Biochemist: The binder covers a surface of helices, strands and arginine-rich loops on an endonuclease domain-containing protein from Thiothrix.

Target sequence: MHRDLARNLRKNMTTPEQQLWATLRKRQLDGYRFRRQTPLGRYIADFVCLEARLVIELDGNHHHNQQGYDHERNHWMQQQNFRVLRFWNYEIQRHPETIIQQIRQALHHQS

Starting binder, a 77-residue minibinder: SRREALEAIYDELKRLDKTFPMSKKRFLEDIDNSDDEDDDDLHVLEVFVEGLDISAADRERLRRMAREALERVEAAQ

Co-folded model of the target and the binder:
């Protein structure tokens, strides 16, 4: 049975996106409804809470060619009154409780 | 049919916002595979409509079109 367990661990490794979704889905975070892979204008948000107008973007180690696109994307979303939180994938993996606390603060802090 | 109604809604949505980033196939798949058990088609469609970069008048017209089309499908079942 140890071979089957090791195989399952390798096959069932979750991504940072899946890890975060597991905590956001089904209104688990203070009753707020999150959706994933959601079109906003020409962009697709990794996660959004429309009620709070909060966008959450996950980013791996990033190529410099994407910085102009990311700036324009964030600016447009801010013009639509969305707040944008960006987290590195390693932050989700290493410090999930801190990430959740930051998201909770953004949901409740509506200034 | 439901499929025909959803395709017509997508076509109007894309006509109103040429920059909409999702293909018709992906749109239909997302509606069929909603992550929330409480979502019906209209709730999922509202998410797409809310995100469009269009006028308030066009947004409201699209909402009405979607609601009416889906209500006709439901009534026919």
């Amino acid at each position: 049975m140890h071979r089957d367990l090791a195989r399952n661990l390798r096959k069932n490794m979750t991504t940072p996106e899946q890890q975060l979704w597991a905590t956001l889905r089904k209104r688990q975070l203070d009753g707020y409804r999150f959706r994933r892979q959601t079109p906003l204008g020409r962009y697709i948000a990794d996660f959004v809470c429309l009620e709070a107008r909060l966008v959450i973007e996950l980013d791996g180690n990033h190529h410099h060619n994407q910085q102009g696109y990311d700036h324009e994307r964030n600016h447009w979303m801010q013009q639509q009154n969305f707040r944008v939180l960006r987290f590195w994938n390693y932050e989700i993996q290493r410090h999930p409780e801190t990430i959740i606390q930051q998201i909770r603060q953004a949901l409740h802090h509506q200034s | 049919s439901r499929r025909e109604a959803l395709e017509a809604i997508y076509d109007e949505l894309k006509r109103l916002d040429k920059t909409f980033p999702m293909s018709k196939k992906r749109f239909l798949e997302d509606i069929d595979n909603s992550d929330d058990e409480d979502d019906d088609d209209l709730h999922v469609l509202e998410v797409f409509v809310e995100g469009l970069d269009i006028s308030a008048a066009d947004r409201e017209r699209l909402r009405r079109m979607a609601r009416e089309a889906l209500e006709r499908v439901e009534a026919a079942q």

Structural biologist: All structures and binding effects here are computed, not measured. Swaps are always in the binder, and each design is compared with the reference, the best so far.

Biochemist: Take M22Q, S34A and E37D. Loop residue M22 rests on target P39; the others, in helix 2, make no lasting contact. Will the target be bound less tightly?

Structural biologist: Yes, less tightly, by prediction. Q22 still meets target P39, while A34 and D37 graze target R35 and K26. A polar amide may suit the proline ring less than methionine does.

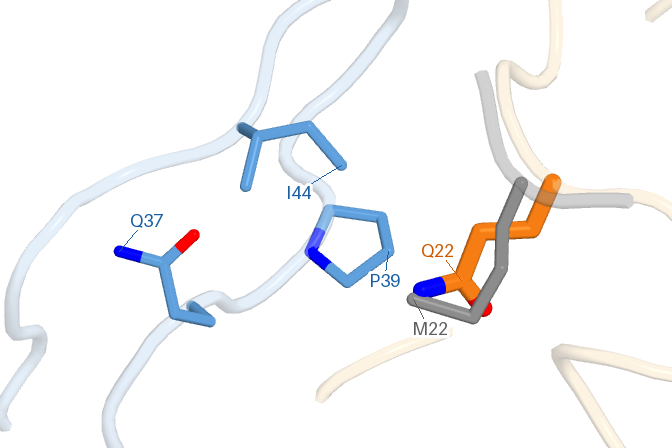
M22Q near target Q37, P39 and I44, with the old side chain gray, the new one orange and target residues blue. The close-ups each come from a single predicted structure, whose polar contacts are dashed; the description keeps to bonds found in a majority of the models.

Biochemist: D35 lies against target W21 and pairs with R36, while D39 forms salt bridges with target R33 and R35. Is D35Y with D39I worth synthesizing for tighter binding?

Structural biologist: No, it is predicted to bind far worse, with no reliable placement on the target. Removing two carboxylates that face arginines probably costs too much charge attraction.

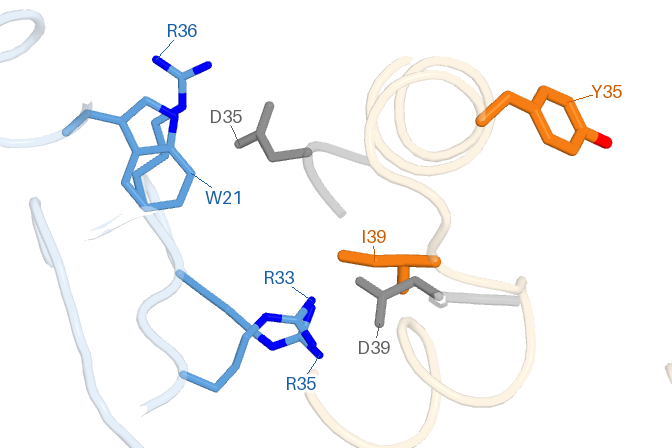
D35Y and D39I overlaid on the earlier pose, with target W21, R33, R35 and R36.

Biochemist: Loop residue D17 has no regular partner, and binder R26 only brushes target Q37. Are D17Y and R26L likely to hurt the interaction?

Structural biologist: Yes, badly: the prediction finds no convincing docked arrangement. Such sparse contacts don't explain it.

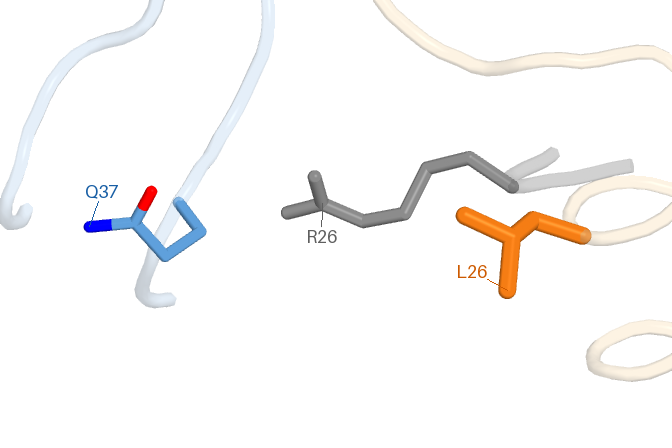
R26L overlaid on the earlier pose, beside target Q37.

Biochemist: D36 and E50 form salt bridges with target R33 and R53, and E50 also leans on target L50. I only have budget for improved binding. Does D36E with E50Q qualify?

Structural biologist: It doesn't; predicted binding drops steeply, and the binder's position becomes uncertain. E50Q removes a charge and D36E lengthens an acidic side chain, so either could upset an arginine pairing.

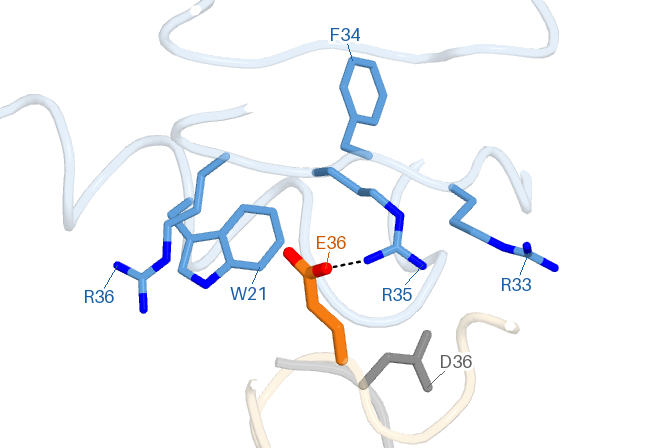
D36E with target W21, R33, F34, R35 and R36.

Biochemist: At those same two salt bridges, is D36H with E50M an improvement or a regression?

Structural biologist: A large predicted regression, again without a trustworthy pose. Both designs neutralize binder position 50, which suggests that its charge matters, though position 36 changes each time too.

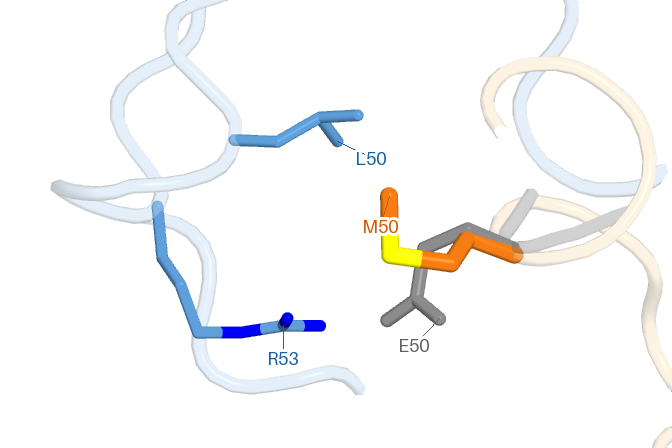
E50M overlaid on the earlier pose, with target L50 and R53.

Biochemist: F20 rests on target P39, D35 on target W21 and R36, and D53 on target W76. Will F20I, D35A and D53N loosen binding?

Structural biologist: Yes, greatly, according to the prediction, which cannot settle on a binding mode. Losing an aromatic ring and two acids may weaken both packing and attraction to this basic surface.

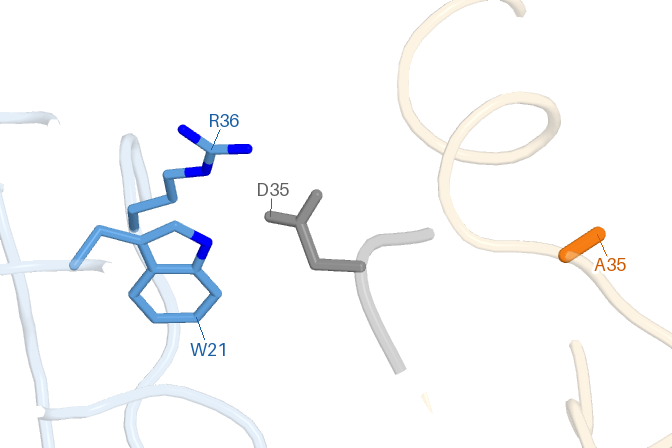
D35A overlaid on the earlier pose, with target W21 and R36.

Biochemist: In helix 2, D30 skims target Q37 and E37 has no stable partner. Is D30Y with E37D worth making?

Structural biologist: Yes, likely worth it: predicted binding improves, and this becomes the reference. Y30 hydrogen-bonds to target T38 and the backbone of R36, while D37 just brushes target K26. Tyrosine's longer reach is a plausible cause, though neither swap is tested alone.

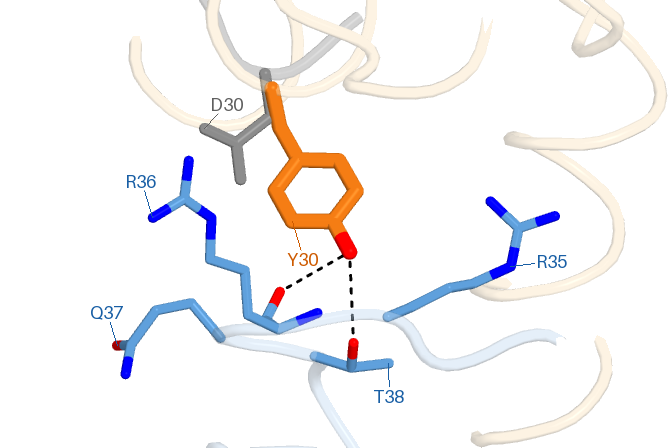
D30Y with target R35, R36, Q37 and T38.

Biochemist: In helix 3, H43 grazes target R35 and F48 sits on target P39; R59, in helix 4, has no steady contact. Would H43F, F48I and R59K hurt?

Structural biologist: No, they are predicted to help, and all three enter the reference. F43 lies against target R33 and R35, I48 keeps the proline contact, and K59 stays unengaged. Binder Y30 gains contacts with target R35 and P39, though V47 loses R35. Arginines offer flat faces and greasy stems to an aromatic ring, so F43 may contribute.

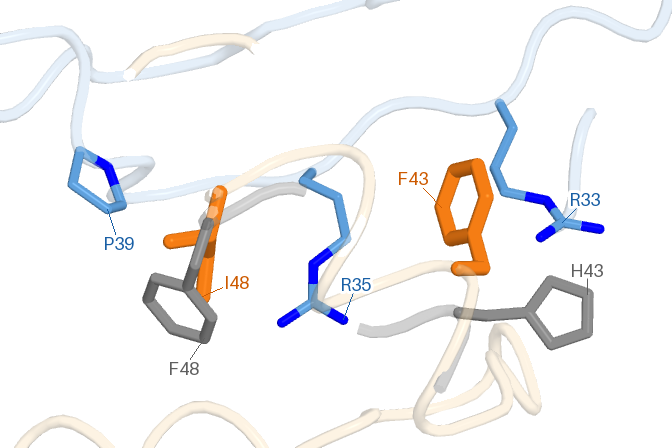
H43F and F48I with target R33, R35 and P39.

Biochemist: T19 touches target R42, M22 now covers target P39 and I44, and S34 brushes target R35. Do T19R, M22Q and S34A earn a place in my budget?

Structural biologist: They don't; computed binding falls sharply and no dependable pose emerges. R19 could repel target R42, and Q22 again puts a polar group on a nonpolar patch.

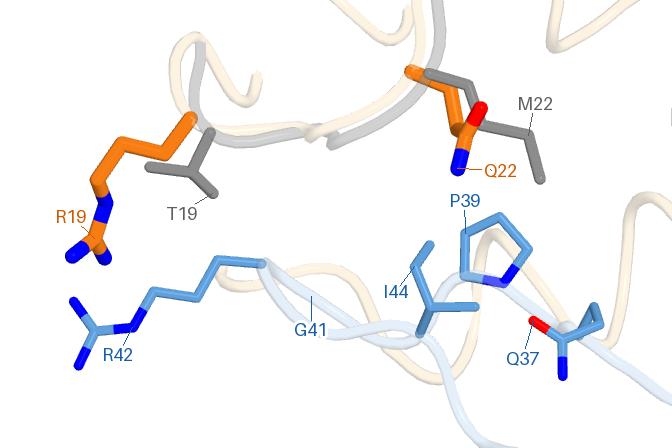
M22Q and T19R with target Q37, P39, G41, R42 and I44.

Biochemist: G51 makes a backbone-to-backbone hydrogen bond with target G41. Binder R26 skims target Q37 and I44, and I54 has no regular partner. Are R26E, G51V and I54V a step forward or back?

Structural biologist: A long step back in the prediction. V51 contacts target L40 and W76, but the backbone bond is gone; E26 and V54 make no lasting contact. Binder D36 gains target W21 but loses its salt bridge to R25. Glycine probably allows a close approach that branched valine obstructs.

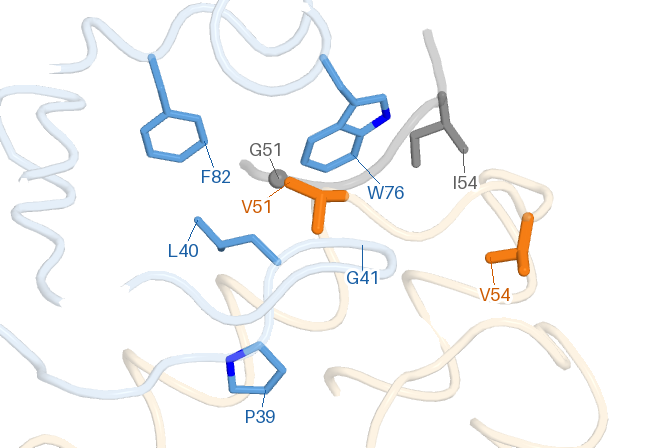
G51V and I54V with target P39, L40, G41, W76 and F82.

Biochemist: Y30 hydrogen-bonds to target R35, R36 and T38 and lies along R35, Q37 and P39. F43 covers target R33 and R35. Is binding weaker after Y30F and F43L?

Structural biologist: Yes, it is predicted to be much weaker. F30 rests on target T38 and P39 without hydrogen bonds, and L43 hardly reaches R35. Binder D36 trades target R25 for R33, which D38 also picks up. The missing hydroxyl and the lost ring at 43 could both matter.

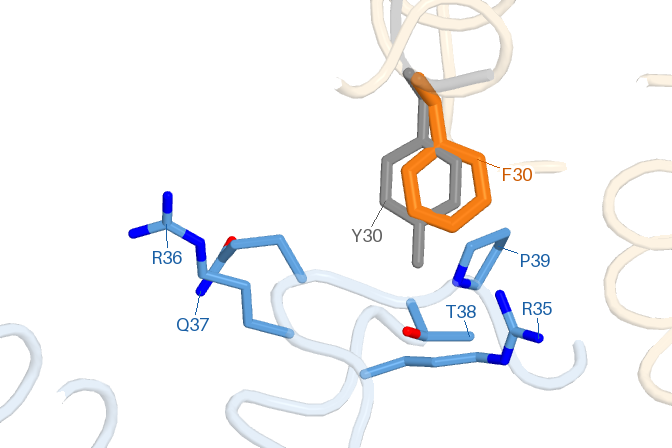
Y30F with target R35, R36, Q37, T38 and P39.

Biochemist: D39 pairs with target R33 and R35, the arginines that F43 lies against. Is D39N with F43M worth synthesizing?

Structural biologist: No, it probably binds far worse. In the model, N39 loses both salt bridges, M43 only grazes target R33, and binder Y30 gives up several contacts. These arginines seem to favor a negative charge and a flat ring.

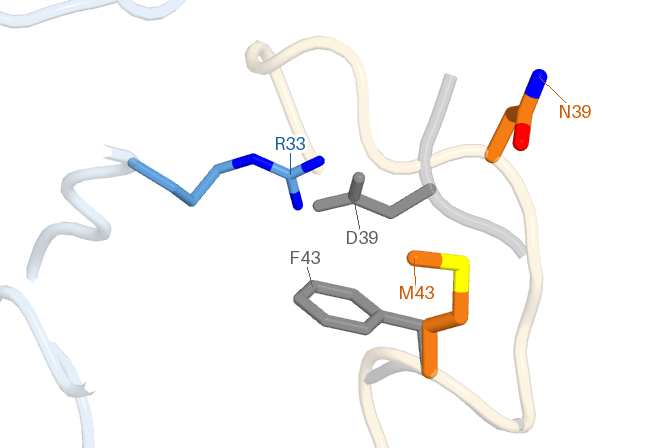
D39N and F43M near target R33, with the old binder overlaid on the new pose.

Biochemist: F20 sits on target P39, and V47 on target L50. Are F20L and V47I likely to damage the interaction?

Structural biologist: Yes, the predicted damage is large. L20 merely skims target P39 and G41, while I47 keeps L50 and adds R35 and T38. Leucine may cover the proline less well than a ring does, or isoleucine may crowd its site.

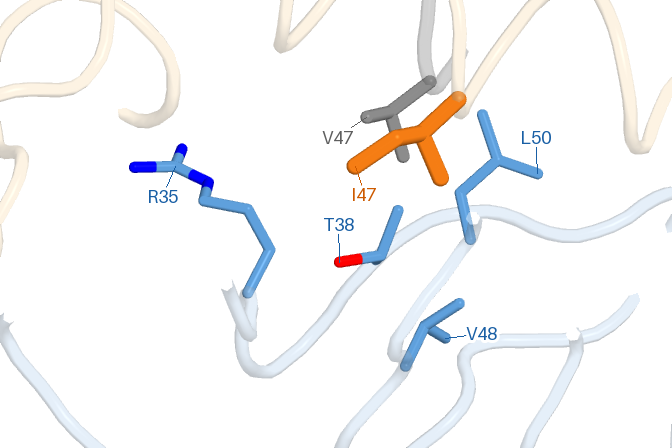
V47I with target R35, T38, V48 and L50.

Biochemist: N33 and S34, in helix 2, both lightly touch target R35. Does N33A with S34A qualify for my budget?

Structural biologist: It qualifies; predicted binding goes up, making this the reference. A33 has no steady contact and A34 still brushes target R35. Nearby, the binder's D36 backbone hydrogen-bonds to target R25, while D37 and D38 gain salt bridges to target R25 and K26; Y30 loses some contact with R35. Alanine favors helices and may help position the acidic stretch. S34A also appears in two losing designs, so its own effect is unclear.

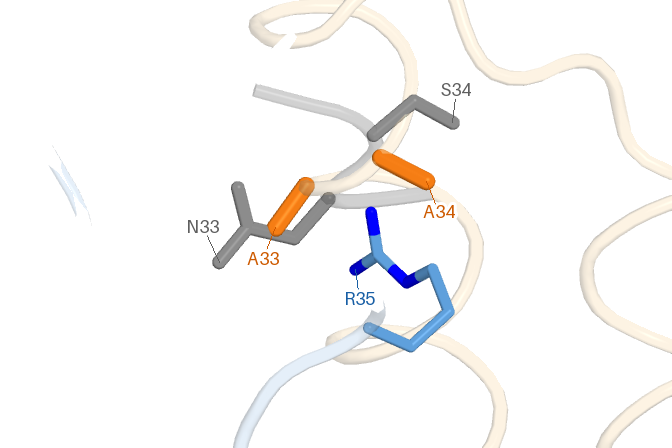
N33A and S34A beside target R35.

Biochemist: Y30 bonds to target R36 and T38 and rests on Q37, while V47 lies against target R35 and L50. Is Y30D with V47Q an improvement or a regression?

Structural biologist: A severe predicted regression, with no well-defined pose. Restoring the starting aspartate presumably forfeits tyrosine's reach, while glutamine brings a polar group against a leucine.

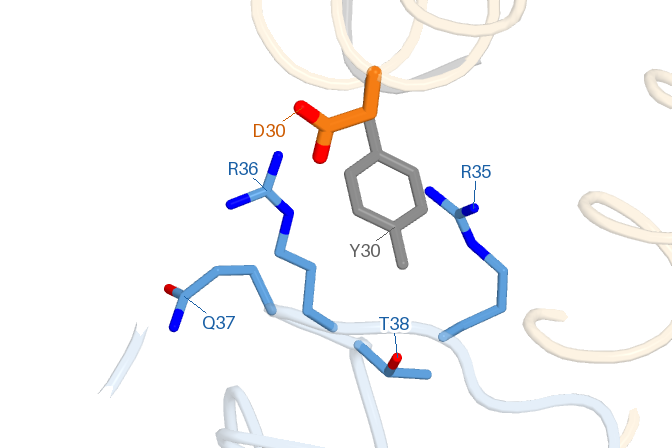
Y30D overlaid on the earlier pose, with target R35, R36, Q37 and T38.

Biochemist: F20 rests on target P39, and F43 on target R33 and R35. Will the target be held less tightly after F20G and F43Y?

Structural biologist: Yes, far less tightly in the prediction. Y43 keeps both arginine contacts and binder Y30 regains target R35, but G20 only grazes target G41 and R42. Binder T19 loses target R42, and P21 loses P39 and I44. That suggests the loop needs F20, although Y43 could share the blame.

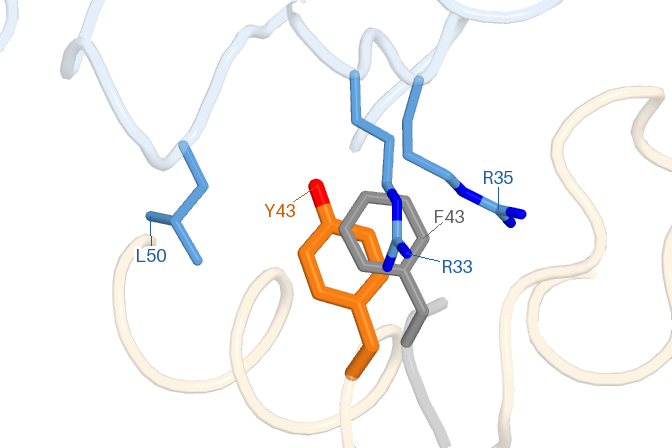
F43Y with target R33, R35 and L50.

Biochemist: Which design is best overall?

Structural biologist: The one carrying D30Y, N33A, S34A, E37D, H43F, F48I and R59K. It is predicted to bind far better than the start, with a confidently modelled interface.

Final sequence: SRREALEAIYDELKRLDKTFPMSKKRFLEYIDAADDDDDDDLFVLEVIVEGLDISAADKERLRRMAREALERVEAAQ

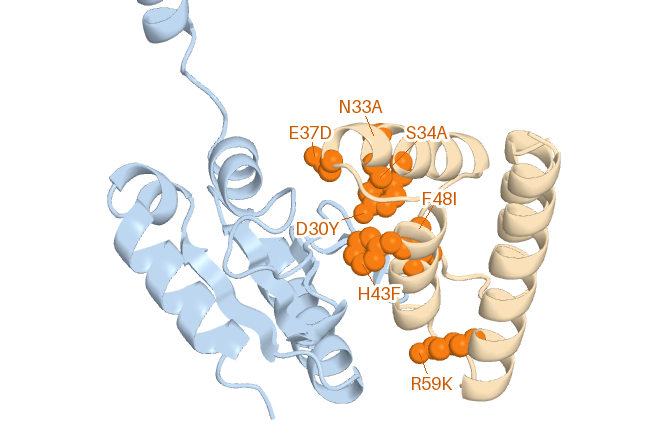
The final complex, with the target pale blue, the binder pale orange and side chains that differ from the start as orange spheres.

Biochemist: So what does this target want from a binder?

Structural biologist: The predictions favor nonpolar cover for target P39 and I44, supplied by binder F20, P21, M22 and I48, with V47 on target L50. They favor a tyrosine at binder position 30, hydrogen-bonding to target R36 and T38, and a phenylalanine at 43, against target R33 and R35.

Acids complement the basic surface: binder D37 pairs with target R25 and R35, D38 with K26, D39 with R33 and R35, and E50 with R53. Alanines suit binder positions 33 and 34, and glycine at 51 appears to leave room for the backbone bond to target G41.

Because the swaps come in groups, the cautions are inferences. The predictions argue against stripping out interface acids, putting arginine opposite target R42, placing polar side chains at binder 22 or 47, adding bulk at 51, or giving up the rings at 20 and 43 or the hydroxyl at 30.